Side-chain replacements in a nanobody against an archaeal MoaD/ThiS family protein

Target, a MoaD/ThiS family protein from Euryarchaeota: MVKVKLFANFREIAGKKEIEIDAKDTEELLEKLAKIYPEFKKLYDYAILMVNGNIAKSNVKLKKDDTVAIFPPLSGG

Starting nanobody (VHH), numbered sequentially along the chain: QVQLVESGGGSVQAGGSLRLSCAASGSVFSISLMGWFRQAPGKEREGVAALLRLSGDTYYANSVKGRFTVSLDNAKNTVYLQMNSLKPEDTALYYCAAVVVVRGGSGWRNLDVYWGQGTQVTVSA

This is the structural model for those sequences.
């Protein structure tokens, strides 16, 4: 399972700070999150992902117990 | 283009404190996230702390939570990292980074990441 840390608008939509999800890479991770929280898709075009503390600039393969932080592009208050 | 200038690194004894500063210039209104990353010899670079510019939401690595505080002075476009209760394992080269979301750019997600030159933090036992 991958640990997903949700920030700002992602946290507000989900109503929680973290979720665990099984995914082989960041593209699949985002797909699965959008199935759970359809409103996430509106934020994806410019979202910032950090995988194990590193900024992801392309699709990143994921392993068990990896951590992914997701930040919205324009943060709402 | 964004330019980042770091300062405040140095040597301290364990339990001591340091404050890092990173002044941003150039297209600063385009910055979505500013943060601090570190790389110790023989290790991968890791995110230490980050701040979303507009909301003020903050991220901390588990290893620094409760000891480090990231903050932003919007008027000066300067992000700070207050490092308290420093440990030898905090020894690393610390980089400031700024993430800009680029409209109409190429790639999977349209991001530019700008890095400072790095400032050394050394914590002795």
């Amino acid at each position: 399972m991958v640990k997903v840390k949700l920030f700002a608008n992602f946290r507000e939509i989900a109503g929680k700070k973290e979720i665990e999800i099984d995914a082989k890479d960041t593209e699949e991770l985002l797909e699965k999150l959008a199935k759970i929280y359809p409103e996430f898709k509106k934020l994806y075009d410019y979202a910032i992902l950090m995988v194990n503390g590193n900024i992801a600039k392309s699709n990143v393969k994921l392993k068990k117990d990896d951590t992914v932080a997701i930040f919205p592009p324009l943060s709402g208050g | 283009q964004v330019q980042l200038v770091e300062s405040g690194g140095g040597s301290v004894q364990a339990g001591g404190s340091l404050r890092l500063s990173c002044a941003a210039s150039g297209s600063v209104f385009s910055i979505s996230l500013m943060g601090w990353f570190r790389q110790a010899p023989g290790k991968e670079r890791e995110g230490v702390a980050a701040l979303l510019r507009l909301s003020g939401d903050t991220y901390y690595a588990n290893s620094v939570k409760g000891r480090f505080t990231v903050s932003l002075d919007n008027a000066k476009n300067t992000v700070y990292l207050q490092m308290n209760s420093l440990k030898p394992e905090d020894t690393a080269l610390y980089y400031c980074a700024a993430v800009v979301v680029v409209r109409g750019g190429s790639g999977w997600r349209n991001l530019d990441v700008y890095w400072g030159q790095g400032t050394q933090v050394t914590v002795s036992a």

All structures were predicted, and every binding outcome was computed from those models rather than measured.

Design 1. W108Y replaced a CDR3 tryptophan that lay against the target's Glu27, Lys57 and Ser58. The models indicated that this replacement would probably leave binding unchanged, and the starting design remained the incumbent. Tyr108 hydrogen-bonded to target Thr26 and contacted Lys57, Ser58 and Asn59, suggesting that a smaller aromatic ring could serve on this polar patch.

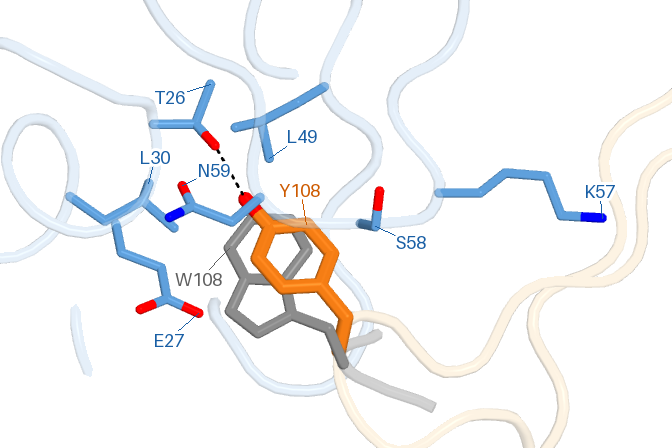
W108Y near target Thr26, Glu27, Lys57 and Ser58, with the old side chain in gray, the new one in orange and target residues in blue. These views use one predicted model apiece and draw its polar contacts as dashes; a bond that most other predictions lack is treated as absent in the text.

Design 2. L52F enlarged a CDR2 leucine that rested on the target's Phe71. The variant's predicted affinity decreased, and Leu52 was kept. No reliable binding pose emerged, so the cause was uncertain, although a rigid phenyl ring may have been too bulky for the space.

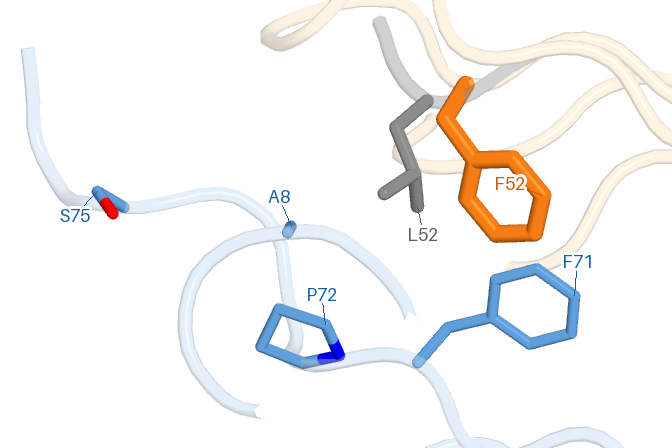
L52F with target Ala8, Phe71, Pro72 and Ser75.

Design 3. Y59W altered a CDR2 tyrosine that contacted Phe7, Met50, Ala69 and Phe71 on the target's β-strands. Under this variant, interaction with the target was predicted to be favoured, and it became the incumbent. Trp59 kept the phenylalanine and methionine contacts and reached Gly53 in place of Ala69. The broader indole ring probably covered this hydrophobic surface more fully.

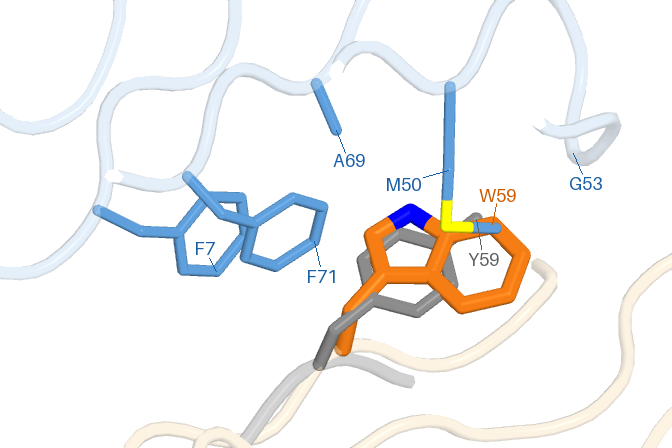
Y59W with target Phe7, Met50, Gly53, Ala69 and Phe71.

Design 4. W108Y was applied to the new incumbent, in which Trp108 lay against the target's Leu30 and Leu49. Binding would probably be unaffected, according to the models, and the replacement was not adopted. Tyr108 settled against target Lys57 and Ser58 instead, which suggested that an aromatic ring here had more than one comparable resting place.

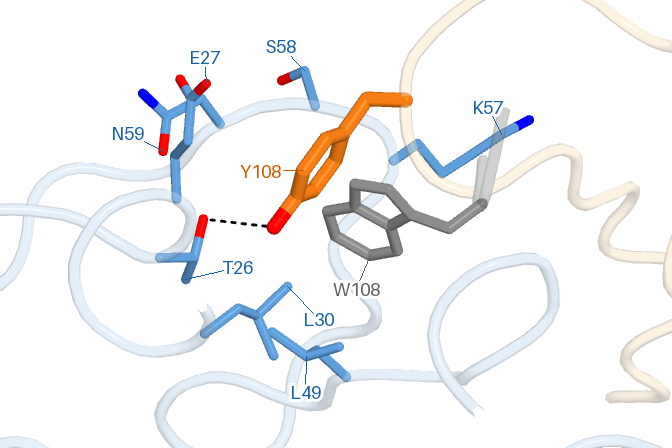
W108Y near target Leu30, Leu49, Lys57 and Ser58, with the old binder superposed on the new pose.

Design 5. S32N changed a CDR1 serine that contacted the target's Leu74. Predicted affinity was maintained, and the incumbent stood. Asn32 touched target Ile48, Pro73 and Leu74 and hydrogen-bonded to the backbone of Pro72. Why these added contacts brought no gain was unclear.

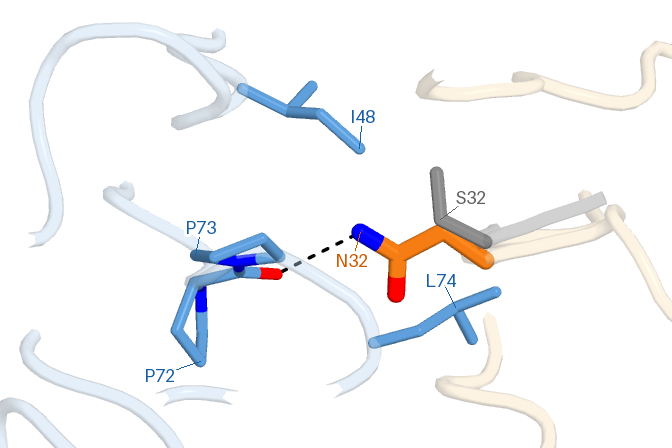
S32N with target Ile48, Pro72, Pro73 and Leu74.

Design 6. T58K replaced a CDR2 threonine that only grazed the target's Phe7. The modelled interaction was essentially unaffected, and Thr58 was kept. Lys58 was equally remote from Phe7, so the added length and charge apparently found no partner.

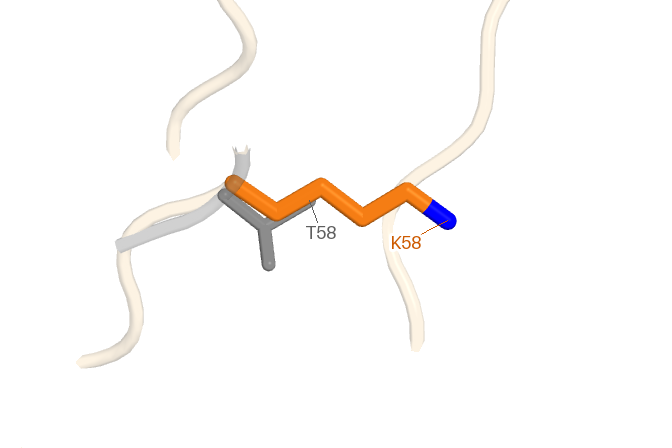
T58K, with no target residue near enough to be drawn.

Design 7. G107R added a side chain to a CDR3 glycine that had no consistent contact with the target. The models indicated that binding would probably be improved, and this design became the incumbent. Arg107 lay against target Leu30 and Tyr44, both in helices, and hydrogen-bonded to the Tyr44 backbone. Binder Asn110 gained a hydrogen bond to the backbone of target Asp45, while binder Trp108 lost contact with Leu49. Arginine probably suited the site by combining a long aliphatic stem with a hydrogen-bond donor at its tip.

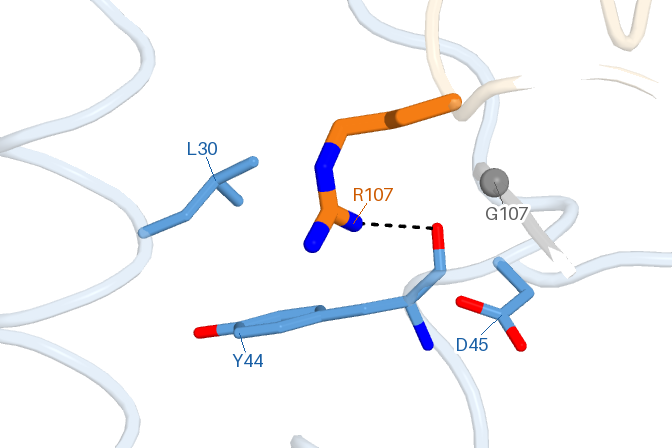
G107R with target Leu30, Tyr44 and Asp45.

Design 8. R107Y exchanged that arginine, with its contacts to target Leu30 and Tyr44, for an aromatic residue. Computed affinity decreased, and Arg107 was retained. Tyr107 only skimmed those residues and lacked the backbone hydrogen bond, although binder Val101 and Trp108 gained contacts with target Ile48 and Leu30, respectively. Bulk alone appeared insufficient without arginine's flexibility or charged end.

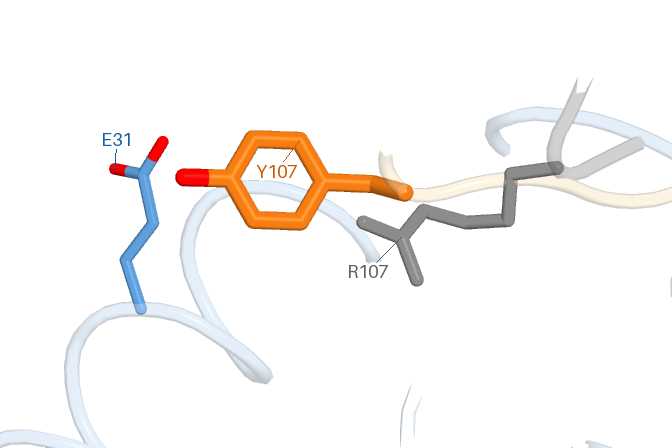
R107Y near target Glu31, with the old binder superposed on the new pose.

Design 9. L54K replaced a CDR2 leucine that touched Leu74 and Ser75 in the target's C-terminal tail. Interaction was predicted to be unaffected, and the incumbent was unchanged. Lys54 made no persistent contact with the target, implying that the leucine's contacts had contributed little.

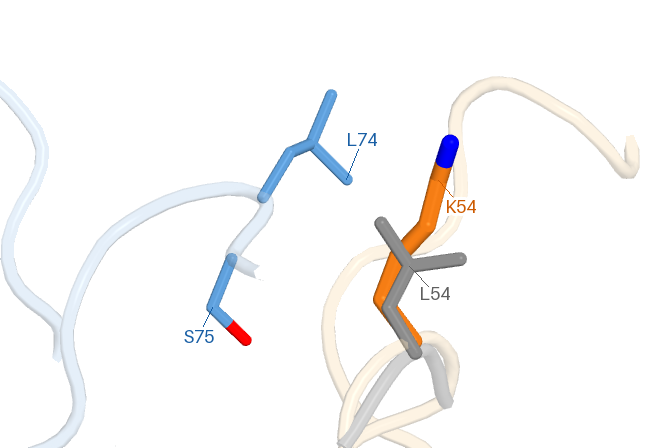
L54K with target Leu74 and Ser75.

Design 10. W59Q substituted a smaller, polar side chain for the tryptophan covering target Phe7, Met50, Gly53 and Phe71. The models indicated that binding would probably be severely compromised, and Trp59 was kept. The variant could not be placed on the target with confidence. Glutamine presumably offered too little nonpolar surface for this patch.

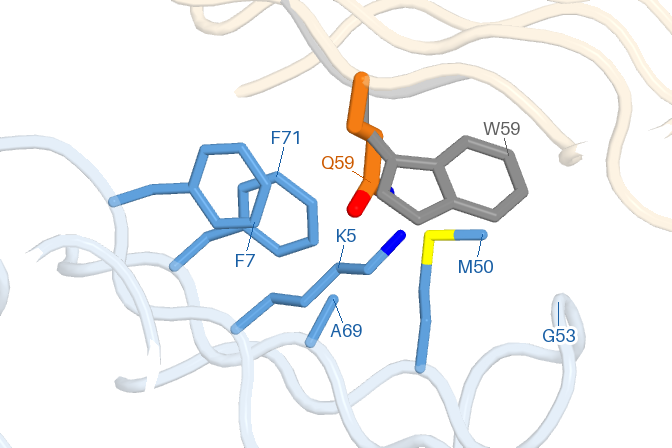
W59Q near target Phe7, Met50, Gly53 and Phe71, with the variant superposed on the earlier design's pose.

Design 11. W108S removed a ring that, in this incumbent, contacted target Thr26, Glu27 and the Ala56–Asn59 loop and hydrogen-bonded to Glu27. Predicted affinity decreased, and the design was discarded. Ser108 made only a glancing contact with target Asp45. Binder Asn110 lost its hydrogen bond to that residue, while binder Val101 gained contact with Ile48. Since tyrosine had been tolerated earlier, the position probably needed a large ring, though not necessarily an indole.

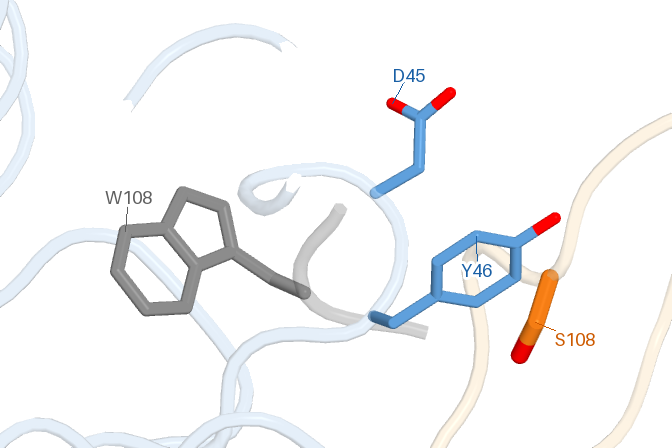
W108S near target Asp45 and Tyr46, with the old binder superposed on the new pose.

Design 12. L111R introduced a charge at a CDR3 leucine that rested against the target's Ile48. Under this variant, interaction was predicted to be disfavoured, and Leu111 was retained. Arg111 hydrogen-bonded to the backbone of target Ala47 but no longer contacted Ile48. The new bond probably did not repay the lost hydrophobic packing.

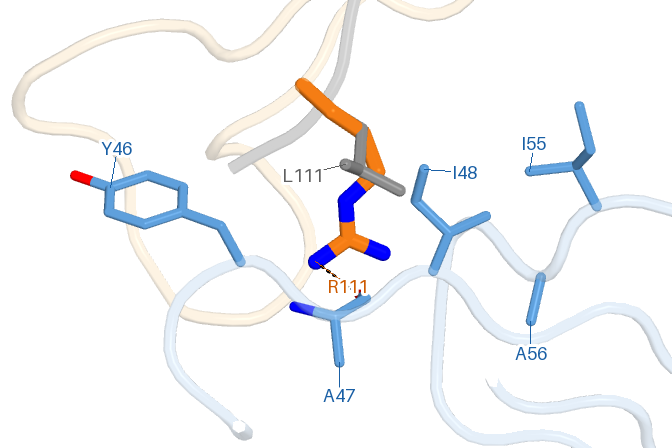
L111R with target Tyr46, Ala47 and Ile48.

Design 13. V101P changed a CDR3 valine that lay against the target's Tyr46. Binding would probably be improved, according to the models, and this design became the incumbent. Pro101 kept the Tyr46 contact. Binder Trp108 and Leu111 gained contacts with target Leu30 and Tyr46, respectively, while binder Asn110 lost its hydrogen bond to the Asp45 backbone. Proline restricts backbone rotation and may have held the loop in a better-fitting shape.

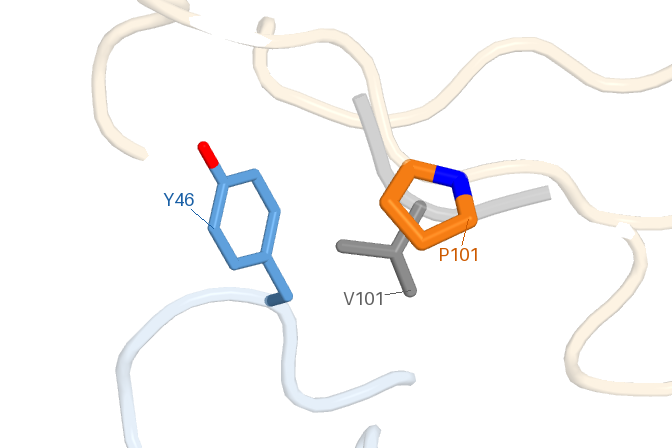
V101P with target Tyr46.

Design 14. L54K was applied to this incumbent, where Leu54 only brushed the target's Ser75. Computed affinity was maintained, and the replacement was not carried forward. Lys54 contacted target Leu74, and binder Arg107 picked up contact with Leu30. As in design 9, position 54 appeared to be peripheral.

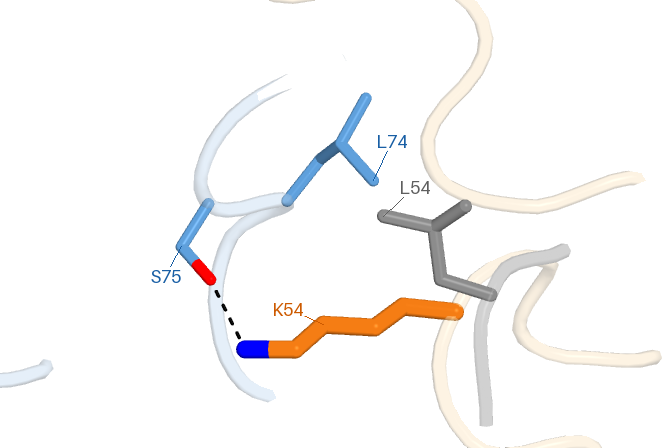
L54K beside target Leu74 and Ser75.

Design 15. D57L replaced a CDR2 aspartate that formed a salt bridge with the target's Arg11, touched Ala8 and hydrogen-bonded to its backbone. Interaction was predicted to be strongly disfavoured, and Asp57 was kept. Leu57 lay against target Phe7 and Ala8 but could make neither polar bond, which probably accounted for the loss. Elsewhere, binder Arg107 gained contact with target Leu30, and binder Leu111 lost contact with Tyr46.

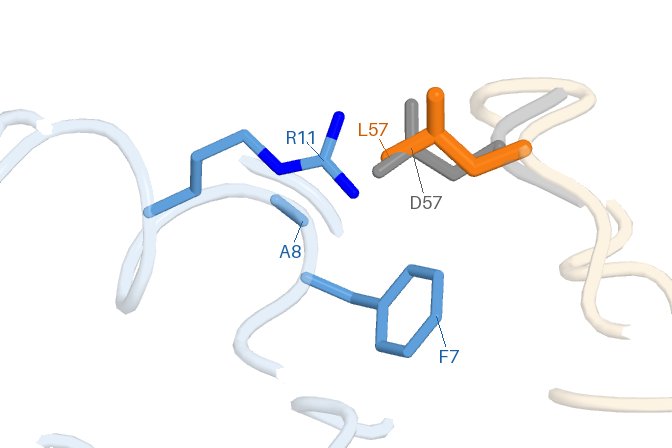
D57L with target Phe7, Ala8 and Arg11.

Design 16. L33W enlarged a CDR1 leucine that contacted the target's Ile48 and Phe71. The models indicated that binding would probably be compromised, and Leu33 was retained. Trp33 kept both contacts and reached target Met50 and Ile55, while binder Trp108 lost contact with Leu30. The indole may have crowded an already well-filled part of the interface.

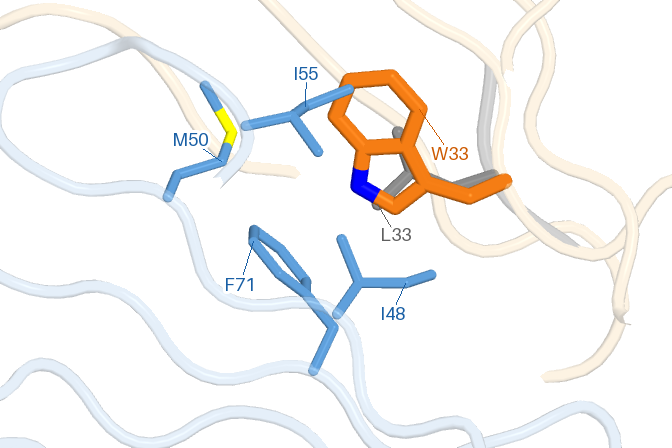
L33W with target Ile48, Met50, Ile55 and Phe71.

Design 17. S32N was applied to an incumbent in which Ser32 made only marginal contact with the target's Ile48. Predicted affinity increased, and this design became the incumbent. Asn32 contacted target Ile48 and Leu74 and hydrogen-bonded to the Pro72 backbone, and binder Pro101 also reached Leu74. The same replacement had been neutral in design 5 despite similar contacts, so its benefit may have depended on the CDR3 replacements adopted since.

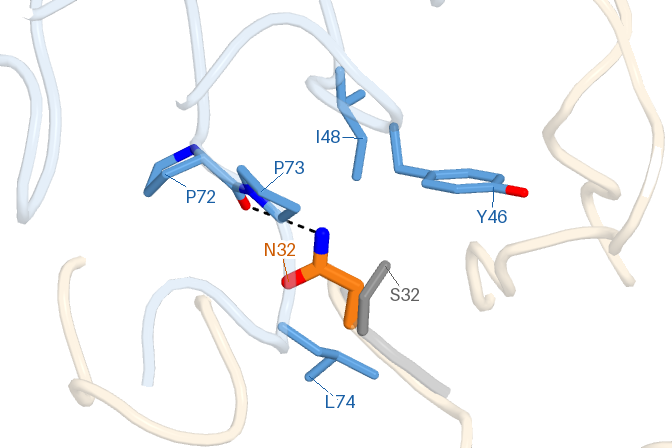
S32N with target Tyr46, Ile48, Pro72 and Leu74.

Design 18. W59F reduced the size of the ring that lay on target Phe7, Met50, Gly53 and Phe71. Under this variant, interaction was predicted to be strongly disfavoured, and Trp59 was kept. Phe59 contacted target Phe7, Met50, Ala69 and Phe71, as the original tyrosine had, and binder Pro101 lost contact with Leu74. The indole's greater area probably mattered, but the contacts did not explain so large a loss.

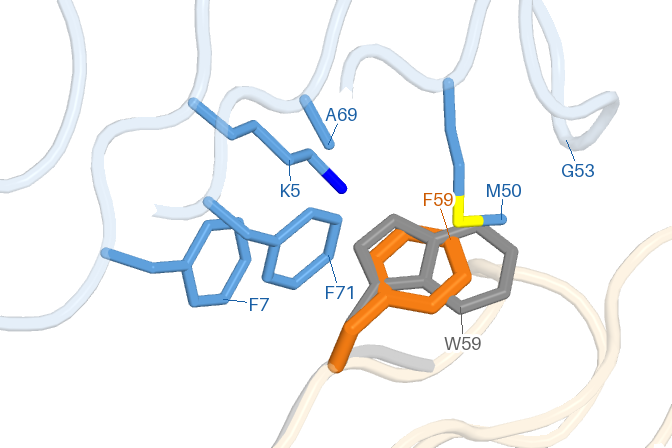
W59F with target Phe7, Met50, Gly53, Ala69 and Phe71.

The best design overall was design 17, which carried S32N, Y59W, V101P and G107R. It was predicted to bind far better than the starting nanobody, and its interface was modelled with confidence.

Final sequence: QVQLVESGGGSVQAGGSLRLSCAASGSVFSINLMGWFRQAPGKEREGVAALLRLSGDTWYANSVKGRFTVSLDNAKNTVYLQMNSLKPEDTALYYCAAVVPVRGGSRWRNLDVYWGQGTQVTVSA

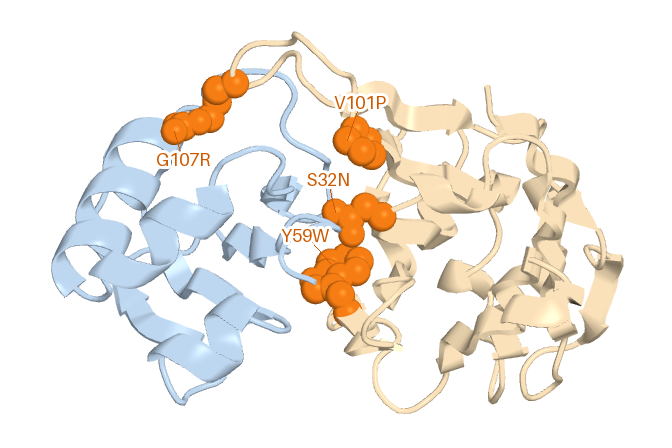
The final complex, with the target in pale blue, the binder in pale orange and the side chains that differ from the start as orange spheres.

The predictions favoured a binder that covered the target's hydrophobic surface at Phe7, Ile48, Met50, Ile55 and Phe71. This called for tryptophan at binder position 59, preferred over tyrosine and strongly over phenylalanine or glutamine, with leucines at 33, 52 and 111. Binder Phe37, Val99 and Val113 completed the cover but were not varied. Among polar residues, the models favoured Asp57 against target Arg11 and Ala8 and, with the altered CDR3 in place, Asn32 against the Pro72 backbone.

In CDR3, the predictions favoured proline at 101 against target Tyr46, a large aromatic ring at 108, and arginine at 107, which in the final model kept its contact with target Leu30 but not its hydrogen bond. Positions 54 and 58 tolerated lysine without benefit. The replacements to avoid, on these predictions, were bulky aromatics at 33 and 52, tyrosine at 107, a small residue at 108, arginine at 111 and, especially, any that shrank the ring at 59 or removed the salt bridge at 57.